The target was a 2Fe-2S ferredoxin-type domain-containing protein from Hymenobacteraceae. Its site lay mostly in loops, where hydrophobic side chains and accessible backbone sat beside several basic residues.

Target sequence: MPNLVVQNLANRVVKVAQGQTLLKALQADYIDWMHACGAKGRCTTCRLVVVEGLQHFGPLTESEEKCRAKGRLNDNERLACQCTLTGGDAIGLVPEQTKLPHLTYTD

Starting nanobody (VHH) sequence: QLQLVESGGGLVQAGGSMRLSCAASGSIINYLMGWHRQAPGKQRELVAAIFRRYTDYDDSVKGRFTISRDNTKNTVYLQMNSLKVEDTAVYYCARNEYRGYRKQTYWGQGTQVTVSS

In silico complex, binder last:
């Protein structure tokens, strides 16, 4: 079962079940994460910046491909509501623009 | 209890402009605010969102609609230009909270926008 490390949340380690989206894994581990469109992949508020392990993510979804094609999702970013981990561990961080005011970030 | 009151809807001809307002009874400064719309027979869908200086738009409205806010008035705006018949819907203001490991959304009652050809 691959681990996601959220670097700027004090290196919090989150277990990601096979087929589970990162957003579902974060929520199951009691981590608040922005997702304005309701996890439909139509916005980028749930994005994760990938520091390491980008090759371990599952394929881009159609929603993610659309966001990337329009310049709204960078090559080192995935939508947490869409993406999975299939090939190993990863390290990511919460983007500055979507940090929640009631959480403490370590960067 | 938080109240969100939308205003500014009505009837407009295609190609026209309209500005919606959403007055909140409490602070909006540290919340993601959004406009959603629901056309007849369709699901409610996000149109635009604003959090501090970050904005995001549905592809169908980008370049035509602008979300903005006035934190001193606790008010969010949606400027809608180059309106199309397809923009006909009830428009809802939302304040989103991401506390408690899920999204909690507070909705206004909605304002009807009707675009005639």
């Amino acid at each position: 079962m691959p681990n996601l490390v959220v670097q700027n949340l004090a290196n919090r380690v989150v277990k990601v079940a096979q087929g589970q989206t990162l957003l579902k894994a974060l929520q199951a581990d009691y981590i608040d994460w922005m997702h304005a469109c309701g996890a439909k992949g139509r916005c980028t508020t749930c994005r994760l910046v990938v520091v390491e392990g980008l090759q371990h993510f599952g394929p881009l979804t159609e929603s993610e491909e659309k966001c990337r094609a329009k310049g709204r999702l960078n090559d080192n970013e995935r939508l947490a509501c869409q993406c999975t981990l299939t090939g190993g561990d990863a390290i990511g961080l919460v983007p500055e623009q979507t940090k929640l005011p009631h959480l403490t970030y370590t960067d | 209890q938080l109240q969100l009151v939308e205003s500014g809807g009505g009837l407009v001809q295609a190609g026209g402009s309209m500005r919606l307002s959403c007055a909140a009874s409490g602070s909006i400064i540290n919340y993601l605010m959004g406009w959603h719309r629901q056309a007849p027979g369709k699901q409610r869908e996000l149109v635009a969102a604003i959090f501090r200086r970050y904005t995001d738009y549905d592809d169908s409205v980008k370049g035509r609609f602008t979300i903005s806010r006035d934190n001193t008035k606790n008010t969010v705006y949606l400027q809608m230009n180059s309106l199309k018949v397809e923009d006909t819907a009830v428009y809802y203001c939302a304040r989103n909270e991401y506390r408690g490991y899920r999204k909690q959304t507070y909705w206004g009652q909605g304002t009807q926008v009707t675009v005639s050809s």

Numbering is sequential along each chain and follows no antibody scheme. Every structure and binding effect described here was predicted by computation, not measured.

In the starting model, the binder's Leu32, Leu46, Phe51 and Tyr98 gathered around the target loop from Trp33 to Cys37. The binder's Asp56, Asp58 and Asp59 faced target Arg42 and Arg72, while its CDR3 backbone hydrogen-bonded to target Asp32. This nanobody served as the initial working design.

The first variant, p.Tyr101Ser in CDR3, underperformed in silico. The tyrosine had rested against target Tyr30, Ile31 and Asp32, with a backbone hydrogen bond to Asp32. Serine is much smaller and more polar, but the variant could not be placed reliably, so the cause remained uncertain.

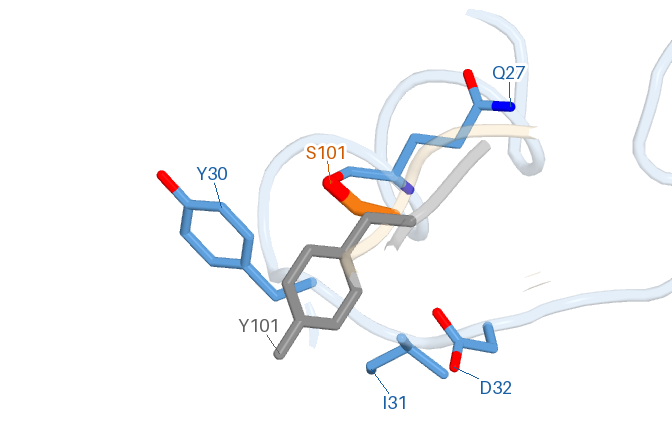
The p.Tyr101Ser mutation, with the old side chain gray, the new one orange, and target Gln27, Tyr30, Ile31 and Asp32 blue. Throughout, dashed lines are the polar contacts of just the one model drawn; only those that persist from model to model count as bonds in the text.

With p.Arg99Asn, also in CDR3, the modelled interaction was essentially unchanged, and the mutation was not kept. Arginine had packed against target His102, whereas the shorter asparagine only grazed target Asp32. Neighbouring binder residues gained hydrogen bonds to the target's His35 backbone and lost others to Ala36 and Asp32, perhaps an even trade.

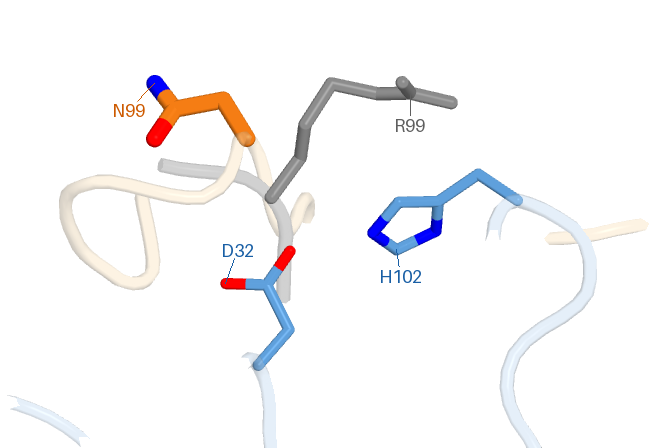
The p.Arg99Asn mutation beside target Asp32 and His102.

Combining p.Arg52Tyr in CDR2 with p.Arg99Ile and p.Tyr101Phe in CDR3 weakened the modelled interaction. The original residues had, respectively, brushed target Pro101, met His102 and covered Tyr30 through Asp32. The variant shed two positive charges and had no dependable pose, and no single mutation could be blamed.

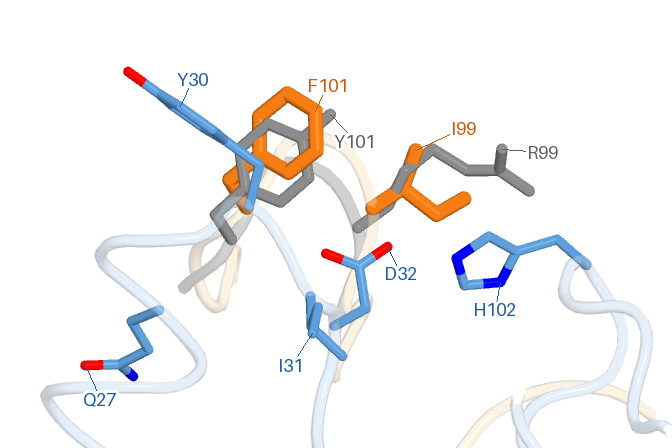
The p.Tyr101Phe and p.Arg99Ile mutations with target Gln27, Tyr30, Ile31, Asp32 and His102.

The CDR1 variant p.Leu32Ile underperformed by a wide margin in silico. Leucine had nestled against target Met34 and Ala36, and with isoleucine the complex became uncertain. Because isoleucine is equally large but branches nearer the backbone, this patch probably depended on shape as well as hydrophobicity.

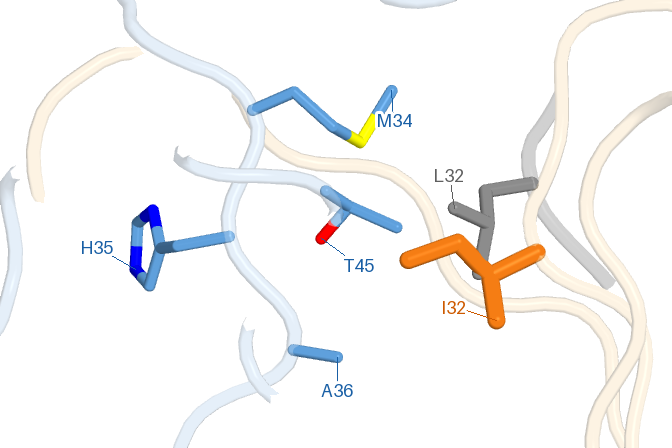
The p.Leu32Ile mutation near target Met34, His35, Ala36 and Thr45.

Together, p.Arg53Ser in CDR2 and p.Gly100Asn in CDR3 strengthened the modelled interaction, and both entered the working design. Binder position 53 made no lasting contact in either form, and Asn100 kept glycine's backbone hydrogen bond to target Asp32. Binder Tyr98 gained a backbone hydrogen bond to target His102, suggesting a better-seated loop, though neither mutation could take sole credit.

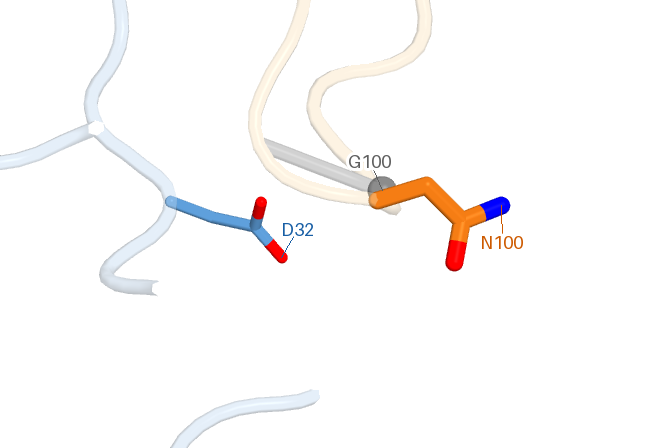
The p.Gly100Asn mutation next to target Asp32.

The modelled interaction became much weaker with p.Tyr98Lys in CDR3. Tyrosine had packed against target Met34, His35 and Leu100 and hydrogen-bonded to His102 and the Ala36 backbone. Lysine yielded no reliable arrangement, plausibly because a flexible, charged chain was a poor substitute for a broad ring on this largely nonpolar surface.

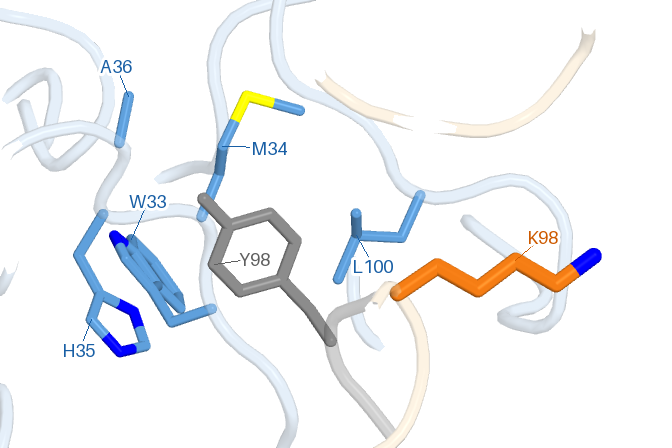
The p.Tyr98Lys mutation among target Trp33, Met34, His35, Ala36 and Leu100.

A variant spanning all three CDRs, with p.Asn30Tyr, p.Tyr54Ile and p.Asn100Tyr, greatly underperformed in silico. Binder Asn30 had touched target Pro101, and binder Asn100 had bonded through its backbone to target Asp32. Binder Tyr54 had hydrogen-bonded to target Thr44 and Arg47 while lying against Gln97 and Thr98. Added bulk or the lost ring may have mattered, but the uncertain model could not distinguish them.

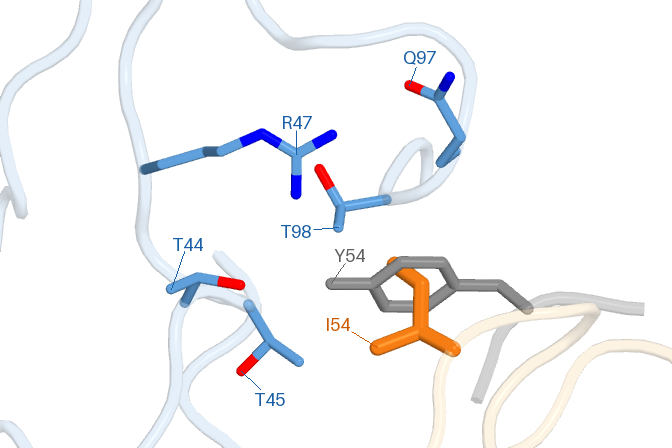
The p.Tyr54Ile mutation with target Thr44, Thr45, Arg47, Gln97 and Thr98.

Introducing p.Tyr54His and p.Asp56Ser in CDR2 with p.Tyr101Lys in CDR3 made the modelled interaction far weaker. Besides replacing two contacting tyrosines, this removed an aspartate that had touched target Cys43, hydrogen-bonded to Thr44 and formed a salt bridge with Arg72. Losing that charge pair was one possible cause, although the new contacts could not be established.

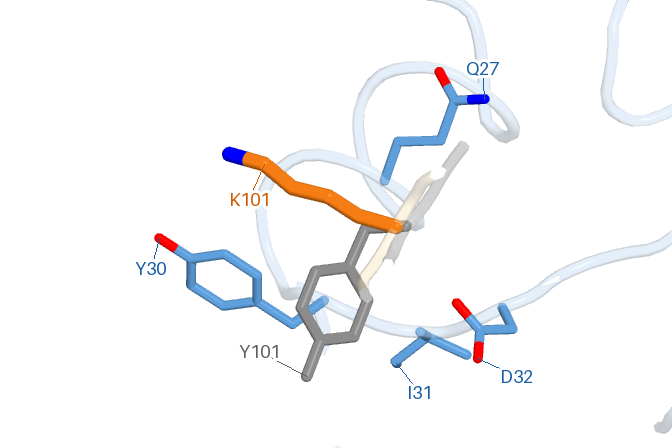
The p.Tyr101Lys mutation beside target Gln27, Tyr30, Ile31 and Asp32.

In the same two loops, p.Asp56Phe, p.Tyr98Leu and p.Tyr101Asn together underperformed severely in silico. Phenylalanine could offer no charge to target Arg72, leucine lacked the ring that had covered target Met34 and His35, and asparagine replaced the ring beside target Tyr30. No trustworthy pose emerged, and the individual costs remained unknown.

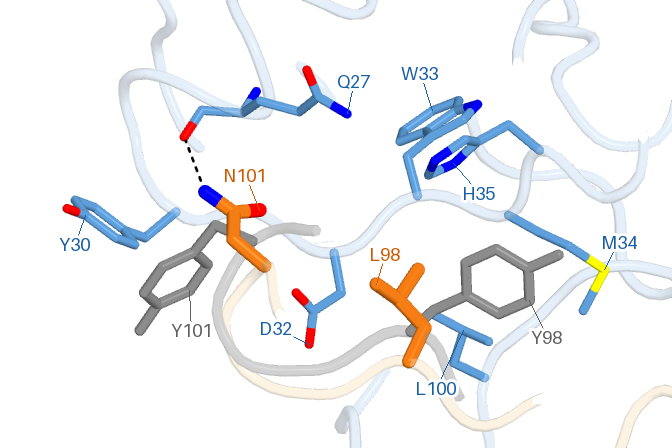
The p.Tyr98Leu and p.Tyr101Asn mutations with target Gln27, Tyr30, Asp32, Trp33, Met34, His35 and Leu100.

The CDR3 mutation p.Arg99Gly weakened the modelled interaction. Arginine's packing against target His102 gave way to glancing contact with Trp33 and His35, and binder Tyr98 lost its packing against target His35 and its hydrogen bonds to Ala36 and His102. Since asparagine had been tolerated here, glycine's flexibility may have unsettled the adjacent tyrosine.

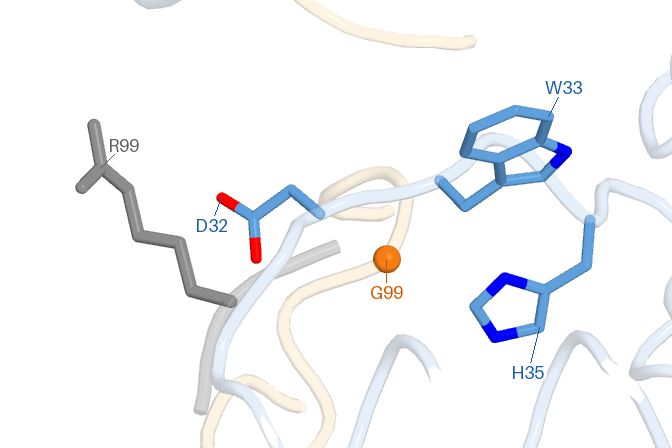
The p.Arg99Gly mutation near target Asp32, Trp33 and His35, with the old binder laid onto the new pose.

Further along CDR3, p.Tyr101Gly outperformed the working design in silico and was carried forward. Glycine gave up the ring's packing against target Gln27, Tyr30, Ile31 and Asp32 but retained the backbone hydrogen bond to Asp32. Binder Tyr98 gained packing against target Asp32 and Trp33, and binder Leu46 reached target Cys43, although hydrogen bonds to target Ala36 and packing against His102 were lost. The ring was thus dispensable here. Glycine may have allowed a backbone shape that serine did not, though serine had been tried in an earlier background.

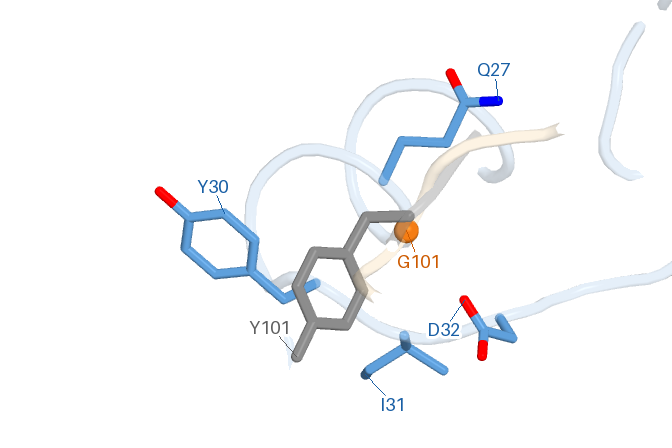
The p.Tyr101Gly mutation with target Gln27, Tyr30, Ile31 and Asp32.

Pairing p.Asp56Asn with p.Asp58Leu in CDR2 left the modelled interaction much weaker. The aspartates had formed salt bridges with target Arg72 and Arg42, respectively, and the neutral replacements produced no convincing complex. This suggested a need for negative charge, without showing which position mattered more.

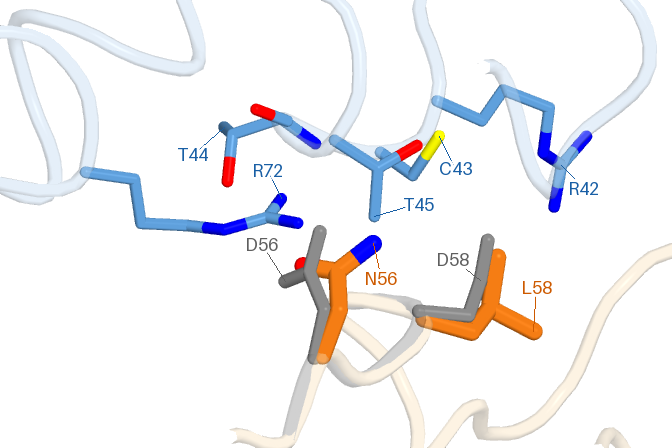
The p.Asp56Asn and p.Asp58Leu variant laid onto the earlier design's pose, with target Arg42, Cys43, Thr44, Thr45 and Arg72.

The reversions p.Ser53Arg in CDR2 and p.Gly101Tyr in CDR3 underperformed in silico. Binder Arg53 again found no stable partner, while the tyrosine regained target Tyr30, Ile31 and Asp32. Some other contacts returned, but binder Tyr98 lost its packing against target Asp32 and Trp33, and binder Arg44 lost a backbone hydrogen bond to target Lys40. This was consistent with a preference for glycine, though both mutations could have contributed.

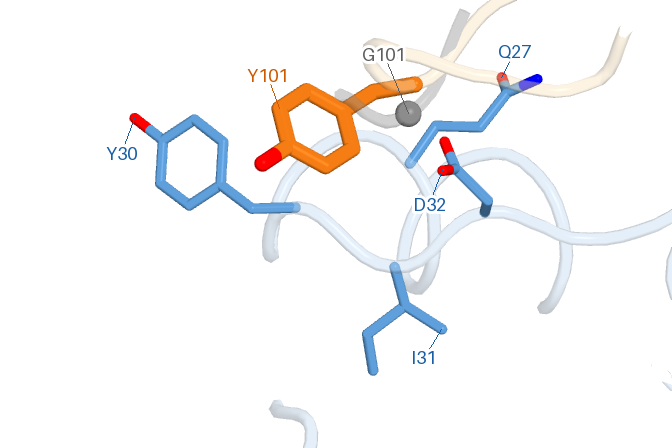
The p.Gly101Tyr mutation near target Gln27, Tyr30, Ile31 and Asp32.

With p.Asn96Glu, early in CDR3, the modelled interaction grew stronger, and the variant became the working design. Asparagine had made no consistent contact, and the longer glutamate only skimmed target His35 and Ala36. Such faint contact did not explain the gain.

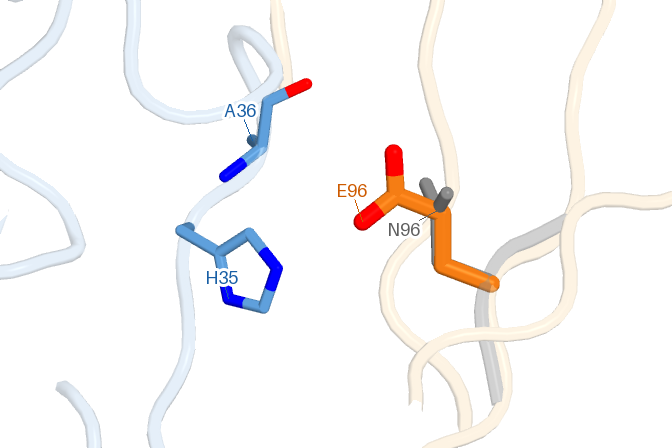
The p.Asn96Glu mutation beside target His35 and Ala36.

A variant carrying p.Ile29Ser, p.Tyr54Phe and p.Glu97Asp, one in each CDR, outperformed in silico, and all three were kept. Binder positions 29 and 97 had no persistent contacts before or after. Binder Phe54 still lay against target Gln97 and Thr98 but, lacking the hydroxyl, lost the hydrogen bonds to Thr44 and Arg47. Binder Asp56 and Glu96 gained packing against target Thr44 and Ala36, respectively, hinting at a closer fit that could not be assigned to one mutation.

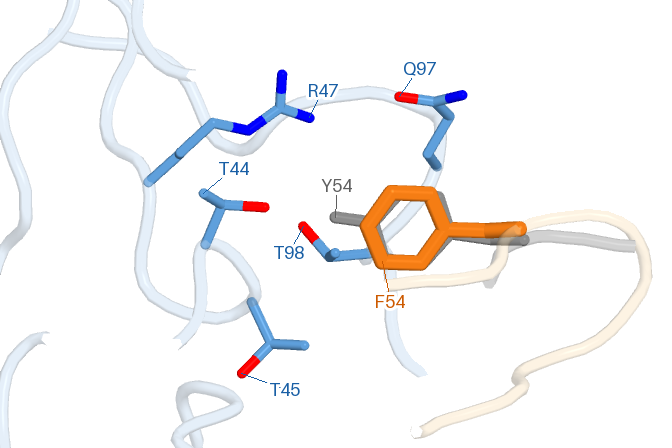
The p.Tyr54Phe mutation among target Thr44, Thr45, Arg47, Gln97 and Thr98.

At the same CDR2 position, p.Phe54Gln made the modelled interaction weaker, so phenylalanine stayed. Glutamine held on to target Gln97 but lost Thr98, and packing elsewhere against target Ala36, Cys43 and Thr44 disappeared. A new salt bridge from binder Asp59 to target Lys70 apparently did not compensate, suggesting that a ring suited this surface better than a flexible amide.

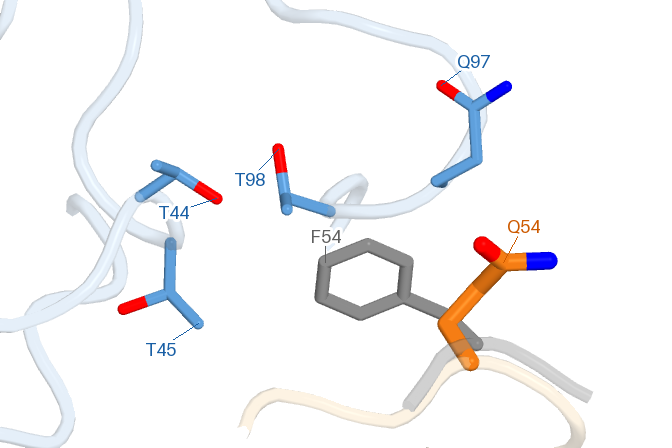
The p.Phe54Gln mutation with target Thr44, Thr45, Gln97 and Thr98.

The best design overall carried p.Ile29Ser, p.Arg53Ser, p.Tyr54Phe, p.Asn96Glu, p.Glu97Asp, p.Gly100Asn and p.Tyr101Gly. It far outperformed the starting nanobody in silico, and its interface was predicted with confidence.

Final sequence: QLQLVESGGGLVQAGGSMRLSCAASGSISNYLMGWHRQAPGKQRELVAAIFRSFTDYDDSVKGRFTISRDNTKNTVYLQMNSLKVEDTAVYYCAREDYRNGRKQTYWGQGTQVTVSS

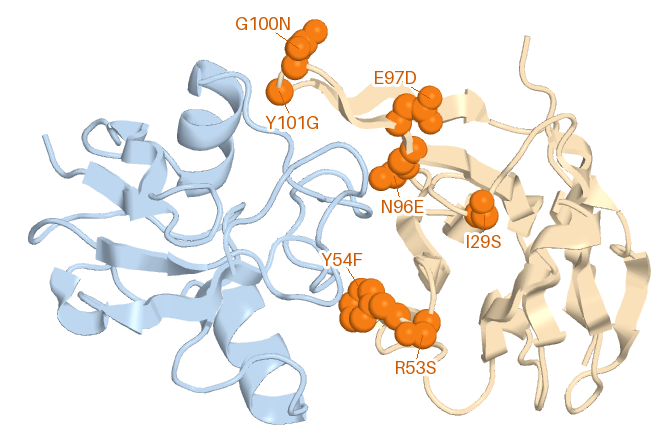
The whole final complex, with the target pale blue, the binder pale orange and side chains that differ from the start as orange spheres.

Overall, the predictions favored a binder with leucine at 32 and tyrosine at 98 against the target loop around Met34, accompanied by binder Leu46 and Phe51, which were never varied. They favored an aromatic ring at binder position 54 against target Gln97 and Thr98, with no apparent need for a hydroxyl. Aspartates at binder positions 56 and 58 suited target Arg72 and Arg42, although that evidence came from combined mutations. In CDR3, the preferred design had glutamate at 96 and presented the backbone of Arg99, Asn100 and Gly101 to target Asp32.

The predictions argued against isoleucine at binder position 32, glutamine at 54, lysine at 98, glycine at 99, serine at 101, and neutralizing the CDR2 aspartates together. Glycine's value depended on its place: it was favored at 101, where binder Tyr98 gained packing, and disfavored at 99, where that tyrosine lost contacts.